Designing a nanobody against a bacterial helix-turn-helix transcriptional regulator

Target sequence: MHRHYTTFGQRIRTLRIAKGYTLREFARLLDVSPTYISQIEQDRSNPPAEERIVRMSELFGLDADELLAHAGRVADDLPAIIRREPRALATFLRTANGLSADAITRLTQQAQDLQHERDSNDHDDPGCPLPGQETD

Starting nanobody, numbered sequentially along the chain: QVQLVESGGGLVQAGGSLRLSCAASGSTSSIDYMGWYRQAPGKERELVAAIILTTGTIYYADSVKGRFTISRDNAKNTVYLQMNSLKPEDTAVYYCAAESRDDANDYWGQGTQVTVSS

In silico complex, binder last:
Amino acid sequence: MHRHYTTFGQRIRTLRIAKGYTLREFARLLDVSPTYISQIEQDRSNPPAEERIVRMSELFGLDADELLAHAGRVADDLPAIIRREPRALATFLRTANGLSADAITRLTQQAQDLQHERDSNDHDDPGCPLPGQETD
Amino acid sequence: QVQLVESGGGLVQAGGSLRLSCAASGSTSSIDYMGWYRQAPGKERELVAAIILTTGTIYYADSVKGRFTISRDNAKNTVYLQMNSLKPEDTAVYYCAAESRDDANDYWGQGTQVTVSS
Repeated sequence: MHRHYTTFGQRIRTLRIAKGYTLREFARLLDVSPTYISQIEQDRSNPPAEERIVRMSELFGLDADELLAHAGRVADDLPAIIRREPRALATFLRTANGLSADAITRLTQQAQDLQHERDSNDHDDPGCPLPGQETD
Repeated sequence: QVQLVESGGGLVQAGGSLRLSCAASGSTSSIDYMGWYRQAPGKERELVAAIILTTGTIYYADSVKGRFTISRDNAKNTVYLQMNSLKPEDTAVYYCAAESRDDANDYWGQGTQVTVSS
């Protein structure tokens, strides 16, 4: 049996060393003990809470969603976003599942374009609902 | 407990070479990372080169790639830094550091001065 993936702890250690942080420096920057960092890096402790993973991402110059995904998580704001339009967004995500990274990027750009168009049209009509009102 | 002793520093002309050694002693079986850092006067300490002893993965700072080589003698718990094509900008105190899995701690040597004259 062959395994070709890295654990969260292995990834954190690789990133920390590449940035040149010692255990003590990294722990200080995260406001935790060096023992806690060592346990995470050895996979003897679960990945930390989201706030620390976001801070780790900032220290590494990485996207927090990527590091959260390596910990088996999604950002805490995503469930609330989905609940604003639960049927539409659940359908969208299920439909988009399995698309290539390039296809997802194209859809993201289209959503950005629609946001810019919506903002322009909403500002041109003083009778429109307030921004962010859910109508779907 | 881990003790680290650096040696091999000195004065050298630009373009020259030096070889630094770092010998680890004490509770060395749990050391799984060794590296070289440097600090010039008035500057922050920076990573120069490191090796993860369990995987053999090696890291270099961009400023030393192609000029410096980190290597290891497992039998002696010693790492080396071969420094070629030295520049005045490489002048610094060079520190050896190690990480130990058993006590989750960083260990440091006392440093060795490297001075590169133009």

All structures here are predicted, and every binding outcome is computed from those models rather than measured.

Problem 1. In the starting design, the initial reference, Ile52 (CDR2) touches target Ile17. In CDR3, Glu99 forms salt bridges with target Arg13 and Arg16, and Asp106 hydrogen-bonds to target Thr22 and the Leu23 and Arg24 backbone. What do I52Y, E99Q and D106Y do?

Solution. The predicted effect is strongly negative. The model cannot place the variant reliably, so its contacts are unknown. Removing acids from an arginine-rich surface is a plausible cause.

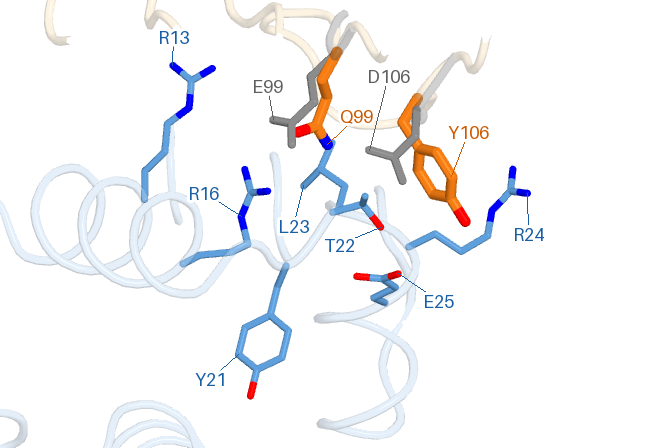
D106Y and E99Q overlaid on the reference pose near target Arg13, Arg16 and Thr22, with old side chains gray, new ones orange and target residues blue. Each close-up shows one of several predicted models, with close polar atoms joined by dashes; the description keeps to bonds found in a majority of the models.

Problem 2. Asp32 (CDR1) pairs with target Arg13, Tyr59 (CDR2) rests against target Ile17 and Ala18, and Asp106 holds the target's Thr22 to Arg24 stretch. How do D32F, Y59I and D106N fare?

Solution. They come out behind in the prediction, without a dependable pose. Asparagine resembles aspartate but lacks its charge, which may matter, though the other substitutions could also contribute.

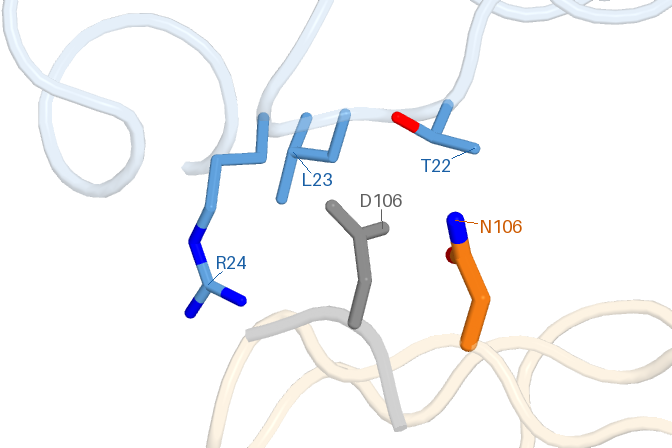
D106N with target Thr22, Leu23 and Arg24.

Problem 3. Tyr59 touches target Ile17 and Ala18, while Ala104 (CDR3) meets target Pro34 and Thr35. What follows from Y59W and A104K?

Solution. The pair is expected to reduce affinity sharply. No trustworthy complex emerges; the larger ring or the long, charged lysine may fit poorly.

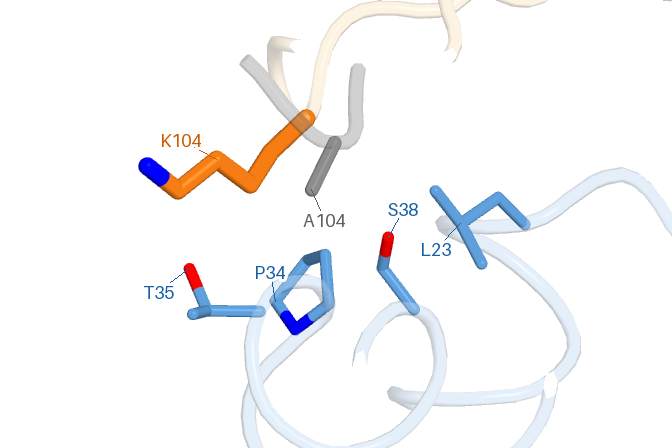
A104K near target Pro34 and Thr35.

Problem 4. Arg101 (CDR3) touches target Gln42 and lies near target Arg44, while Asp106 bonds to the target's Thr22 to Arg24 stretch. What do R101L and D106E do?

Solution. This step is predicted to be beneficial and becomes the reference. Leu101 nestles among target Arg13, Ser38, Glu41 and Gln42, its backbone bonding to Ser38 and Gln42. Glu106 preserves the hydrogen bonds, and binder Asp102 gains a salt bridge with target Arg44. Relieved repulsion and better packing probably help, but neither substitution is tested alone.

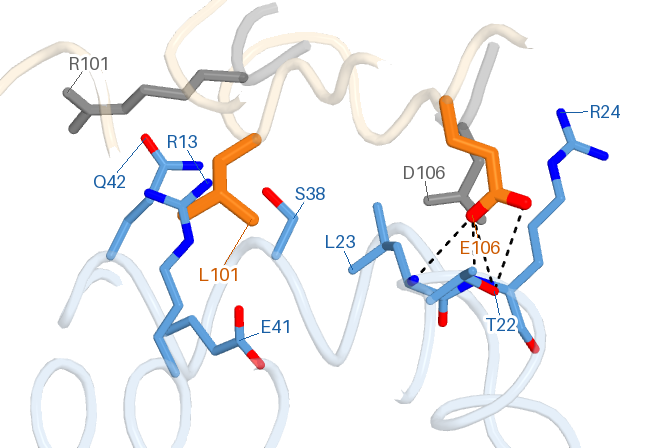
R101L and D106E near target Arg13, Thr22, Ser38 and Gln42.

Problem 5. Ala50 (CDR2) grazes target Ile17, and Tyr59 now covers target Thr14, Ile17 and Ala18. How do A50Y and Y59F compare with the reference?

Solution. The predicted effect is negative. Tyr50 reaches target Ile17, but Phe59 has no lasting contact. The added bulk at position 50 may displace the neighboring ring.

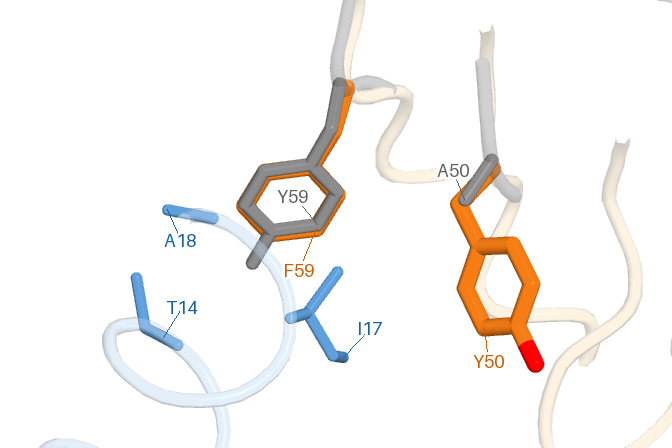
Y59F and A50Y with target Thr14, Ile17 and Ala18.

Problem 6. Asp32 pairs with target Arg13, Tyr33 (CDR1) touches target Ile17, and Glu99 pairs with target Arg13 and Arg16. What happens with D32W, Y33F and E99W?

Solution. The variant comes out far behind in the prediction, and its placement is uncertain. Tryptophans cannot replace salt bridges and may also be too large here.

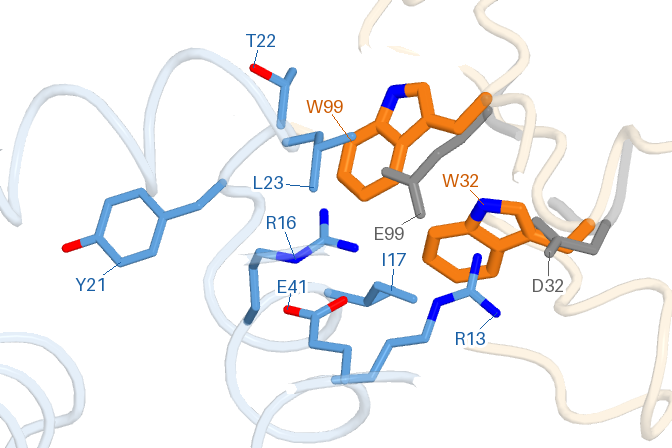
E99W and D32W overlaid on the reference pose near target Arg13 and Arg16.

Problem 7. Tyr33 touches target Ile17, Tyr59 covers target Thr14, Ile17 and Ala18, and Asp102 (CDR3) pairs with target Arg44. What do Y33N, Y59F and D102E bring?

Solution. Together they are expected to enhance affinity, and the variant becomes the reference. Asn33 and Phe59 keep their predecessors' contacts, while Glu102 only brushes target Ser38 and Gln42. Salt bridges to target Arg13 and Arg44 disappear, but binder Glu99 gains contact with target Leu23, including a backbone hydrogen bond, and framework Tyr37 meets target Gly20. A smaller residue 33 may allow closer seating, though the credit is shared.

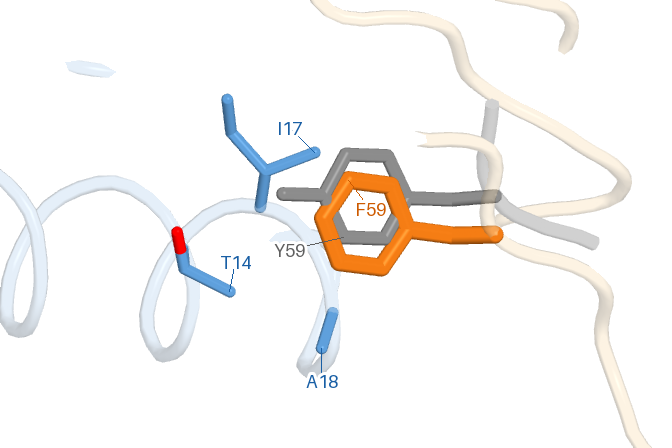
Y59F with target Thr14, Ile17 and Ala18.

Problem 8. Asn33 touches target Ile17, Phe59 covers target Thr14, Ile17 and Ala18, and Glu102 skims target Ser38 and Gln42. What is the effect of N33Y, F59E and E102D?

Solution. The step is predicted to be deleterious. Tyr33 still meets target Ile17 and the salt bridges to target Arg13 and Arg44 return, but Glu59 touches only target Ala18. Those bridges apparently cannot offset a charged residue on this largely nonpolar helix face.

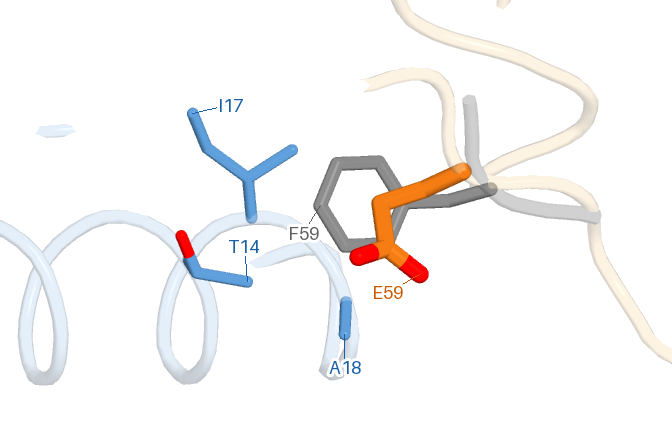
F59E with target Thr14, Ile17 and Ala18.

Problem 9. Phe59 covers the target's Ile17 patch, Glu99 engages target Arg16 and Leu23, and Leu101 sits among target Arg13, Leu23, Ser38 and Gln42. How do F59L, E99K and L101F fare?

Solution. The predicted effect is strongly negative, with no reliable pose to inspect. Lys99 would put positive charge beside target Arg16, making it the leading suspect.

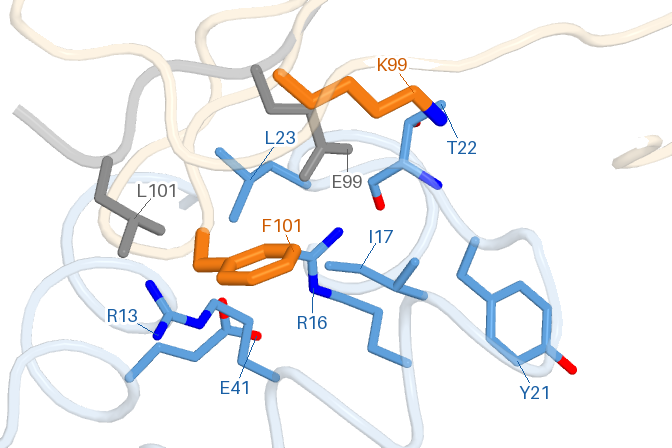
L101F and E99K overlaid on the reference pose near target Arg13, Arg16 and Leu23.

Problem 10. Ile58 (CDR2) has no persistent target contact, Phe59 covers the target's Ile17 patch, and Asn105 (CDR3) brushes target Leu23 and Arg24. What do I58T, F59Y and N105T do?

Solution. They are predicted to be neutral, so the reference stays. Thr58 remains uninvolved and Tyr59 covers the same patch. Thr105 hydrogen-bonds to target Arg24, which also gains a salt bridge with binder Glu106. These polar bonds may merely replace bonds to water.

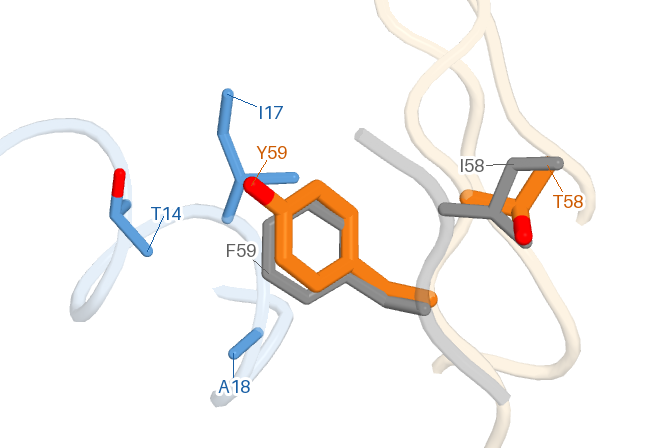
F59Y and I58T near target Thr14, Ile17 and Ala18.

Problem 11. Glu99 engages target Arg16 and Leu23, Ser100 (CDR3) grazes target Leu23, and Asn105 grazes target Leu23 and Arg24. What follows from E99Y, S100T and N105G?

Solution. A large reduction in affinity is expected. Tyr99 lies against target Ile17, Thr100 skims target Arg13, and Gly105 makes no steady contact. Binder Glu106 loses its bonds to the target backbone, and Tyr37 leaves target Gly20. Losing the acid at 99 probably unseats the loop, perhaps aided by glycine's flexibility.

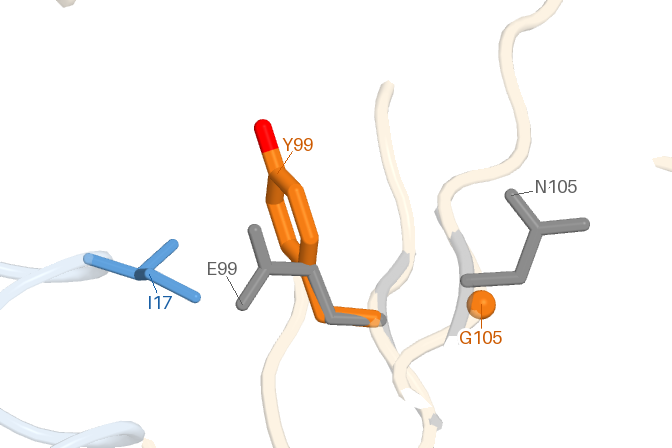
E99Y and N105G near target Ile17, with the reference overlaid on the variant's pose.

Problem 12. Ile52 touches target Ile17, and Phe59 covers target Thr14, Ile17 and Ala18. Where do I52Y and F59Y leave the design?

Solution. It comes out behind in the prediction. Tyr52 reaches target Arg13 and Ile17, while Tyr59 retreats to target Ala18, touching it and bonding to its backbone. Since step 10 tolerates Tyr59, crowding by Tyr52 is the likelier cause.

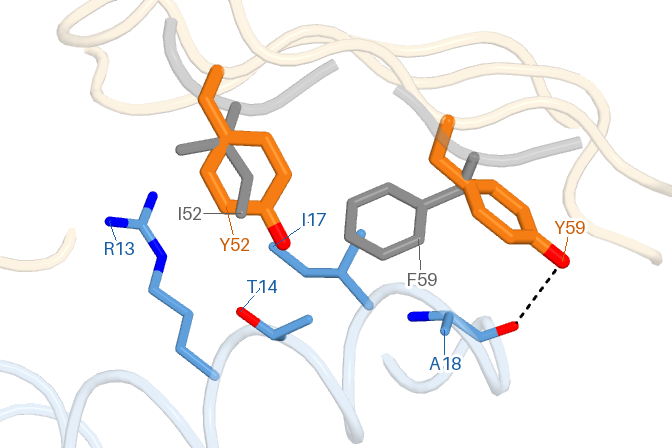
F59Y and I52Y with target Arg13, Thr14, Ile17 and Ala18.

Problem 13. Glu99 engages target Arg16 and Leu23, Ala104 meets target Pro34 and Thr35, and Glu106 bonds to the target's Thr22 to Arg24 stretch. What about E99T, A104V and E106I?

Solution. The combination is predicted to be strongly deleterious, and the model settles on no convincing arrangement. As in step 1, both acids are gone, probably taking the loop's polar anchoring with them.

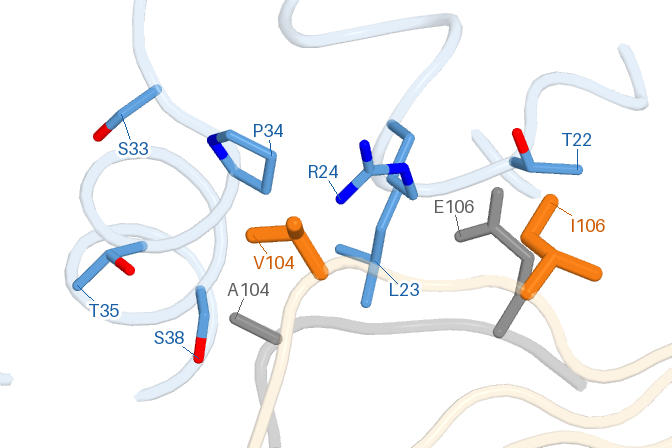
E106I and A104V overlaid on the reference pose near target Thr22, Arg24, Pro34 and Thr35.

Problem 14. Thr54 (CDR2) makes no regular target contact, Phe59 covers the target's Ile17 patch, and Asn105 brushes target Leu23 and Arg24. How do T54S, F59Y and N105T fare?

Solution. They come out level in the prediction, leaving the reference in place. Ser54 stays uninvolved, Tyr59 touches target Ile17 and Ala18, and Thr105 and Glu106 again gain bonds to target Arg24. Extra polar contacts there seem to add little.

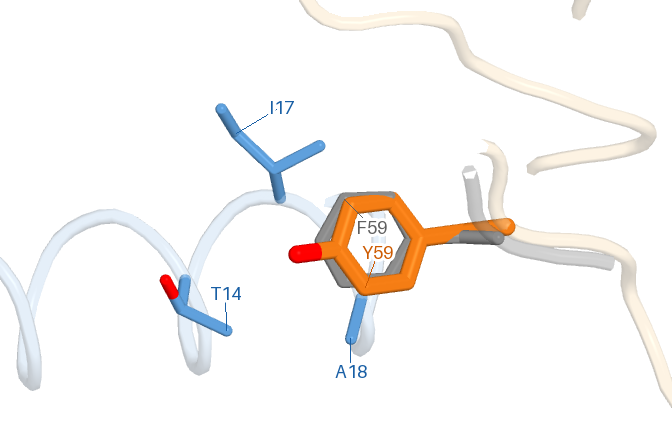
F59Y with target Thr14, Ile17 and Ala18.

Problem 15. Ala50 grazes target Ile17, and Leu101 sits among target Arg13, Leu23, Ser38 and Gln42. What do A50L and L101F do?

Solution. They are expected to reduce affinity. Leu50 meets target Ile17 and Phe101 keeps most of leucine's contacts. Binder Asp32 regains target Arg13, but Asn33 loses target Ile17 and Glu106 loses its bond to the target Leu23 backbone. Either larger side chain may lever the surfaces apart.

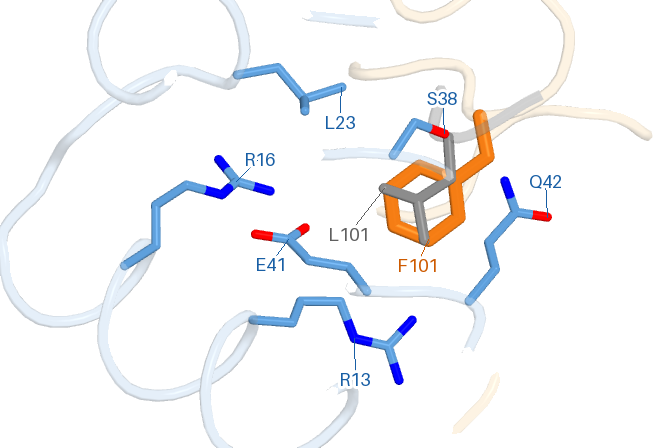
L101F near target Arg13, Leu23, Ser38 and Gln42.

Problem 16. Phe59 covers the target's Ile17 patch, Leu101 touches target Arg13, Leu23, Ser38 and Gln42, and Glu102 skims the last two. What results from F59Y, L101A and E102N?

Solution. The predicted effect is negative. Tyr59 adds a hydrogen bond to target Thr14, Asn102 grazes target Arg44, and Asp32 regains target Arg13. Ala101 bonds through its backbone but packs only against target Gln42, and Glu106 again loses its target Leu23 bond. Alanine probably leaves leucine's space underfilled.

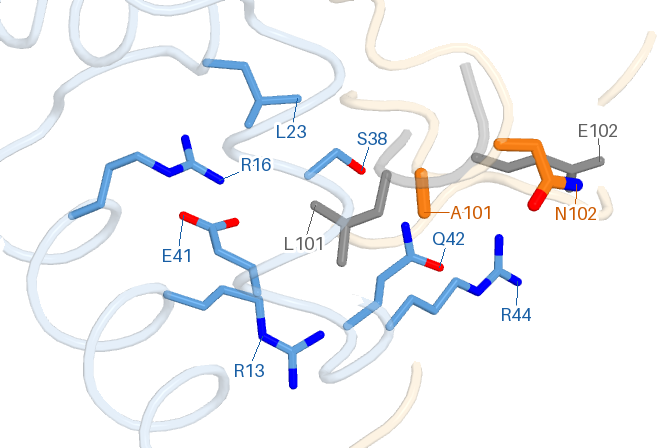
L101A and E102N near target Ser38, Gln42 and Arg44.

Problem 17. Ile52 touches target Ile17, Glu99 engages target Arg16 and Leu23, and Leu101 lies between target Arg13 and Gln42. How do I52N, E99R and L101V fare?

Solution. They come out far behind in the prediction, with no credible placement. Arg99 would likely repel target Arg16, while the other substitutions shrink nonpolar surfaces.

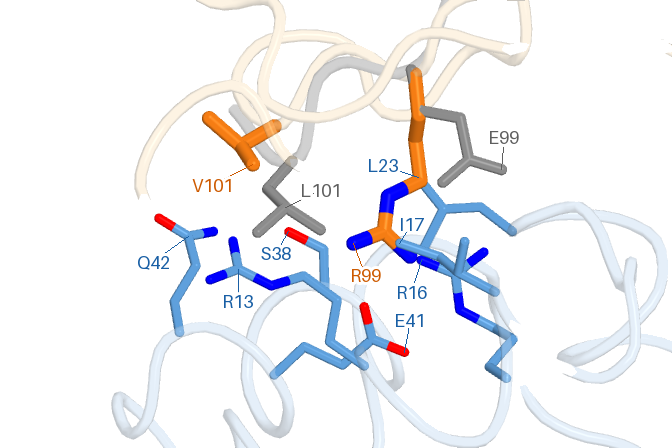
L101V and E99R overlaid on the reference pose near target Arg13, Arg16 and Gln42.

Problem 18. Glu102 skims target Ser38 and Gln42, and Ala104 meets target Pro34 and Thr35. What do E102D and A104W do?

Solution. The pair is predicted to be deleterious. Asp102 has no stable contact. Trp104 keeps alanine's partners and adds a backbone bond to target Arg24, but Glu99's packing and Glu106's hydrogen bond with target Leu23 are lost. The large ring may shift the loop.

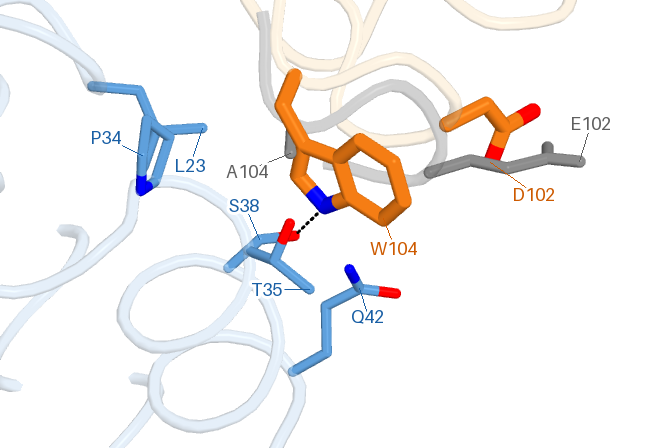
A104W and E102D near target Pro34, Thr35, Ser38 and Gln42.

The best design is the reference from step 7, carrying Y33N, Y59F, R101L, D102E and D106E. It comes out far ahead of the start in the prediction, with a moderately confident interface.

Final sequence: QVQLVESGGGLVQAGGSLRLSCAASGSTSSIDNMGWYRQAPGKERELVAAIILTTGTIFYADSVKGRFTISRDNAKNTVYLQMNSLKPEDTAVYYCAAESLEDANEYWGQGTQVTVSS

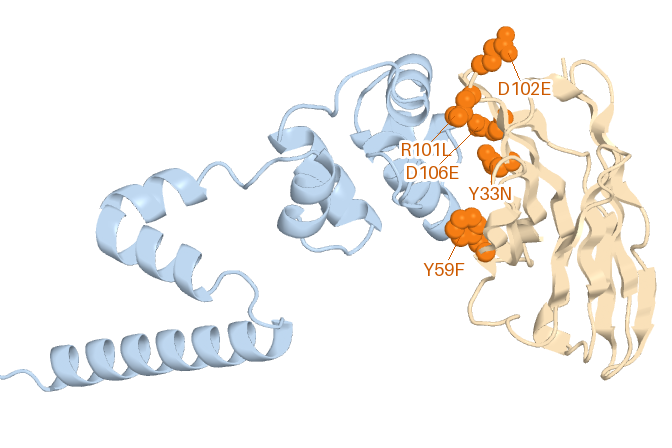
The final complex, with the target pale blue, the binder pale orange and side chains that differ from the start as orange spheres.

Because substitutions come in groups, preferences at single positions are inferences. The predictions favor acids at binder positions 99 and 106. Glu99 pairs with target Arg16 and bonds to the Leu23 backbone, while Glu106 bonds to target Thr22 and the backbone of Leu23 and Arg24, where a helix begins. Every variant lacking either acid falls behind. Position 101 appears to suit a medium-sized hydrophobic side chain such as leucine, between target Arg13, Leu23, Ser38 and Gln42.

On the target helix bearing Thr14, Ile17 and Ala18, the predictions favor phenylalanine or tyrosine at binder position 59, alongside Ile52 and Asn33. The binder's framework completes the interface, with Tyr37 and Leu47 against target Gly20, Trp108 against target Thr22, and Arg45 paired with target Glu25. The models argue against positive charge at binder positions 99 and 101, extra bulk at 50, 52 and 104, and giving up close packing for additional salt bridges.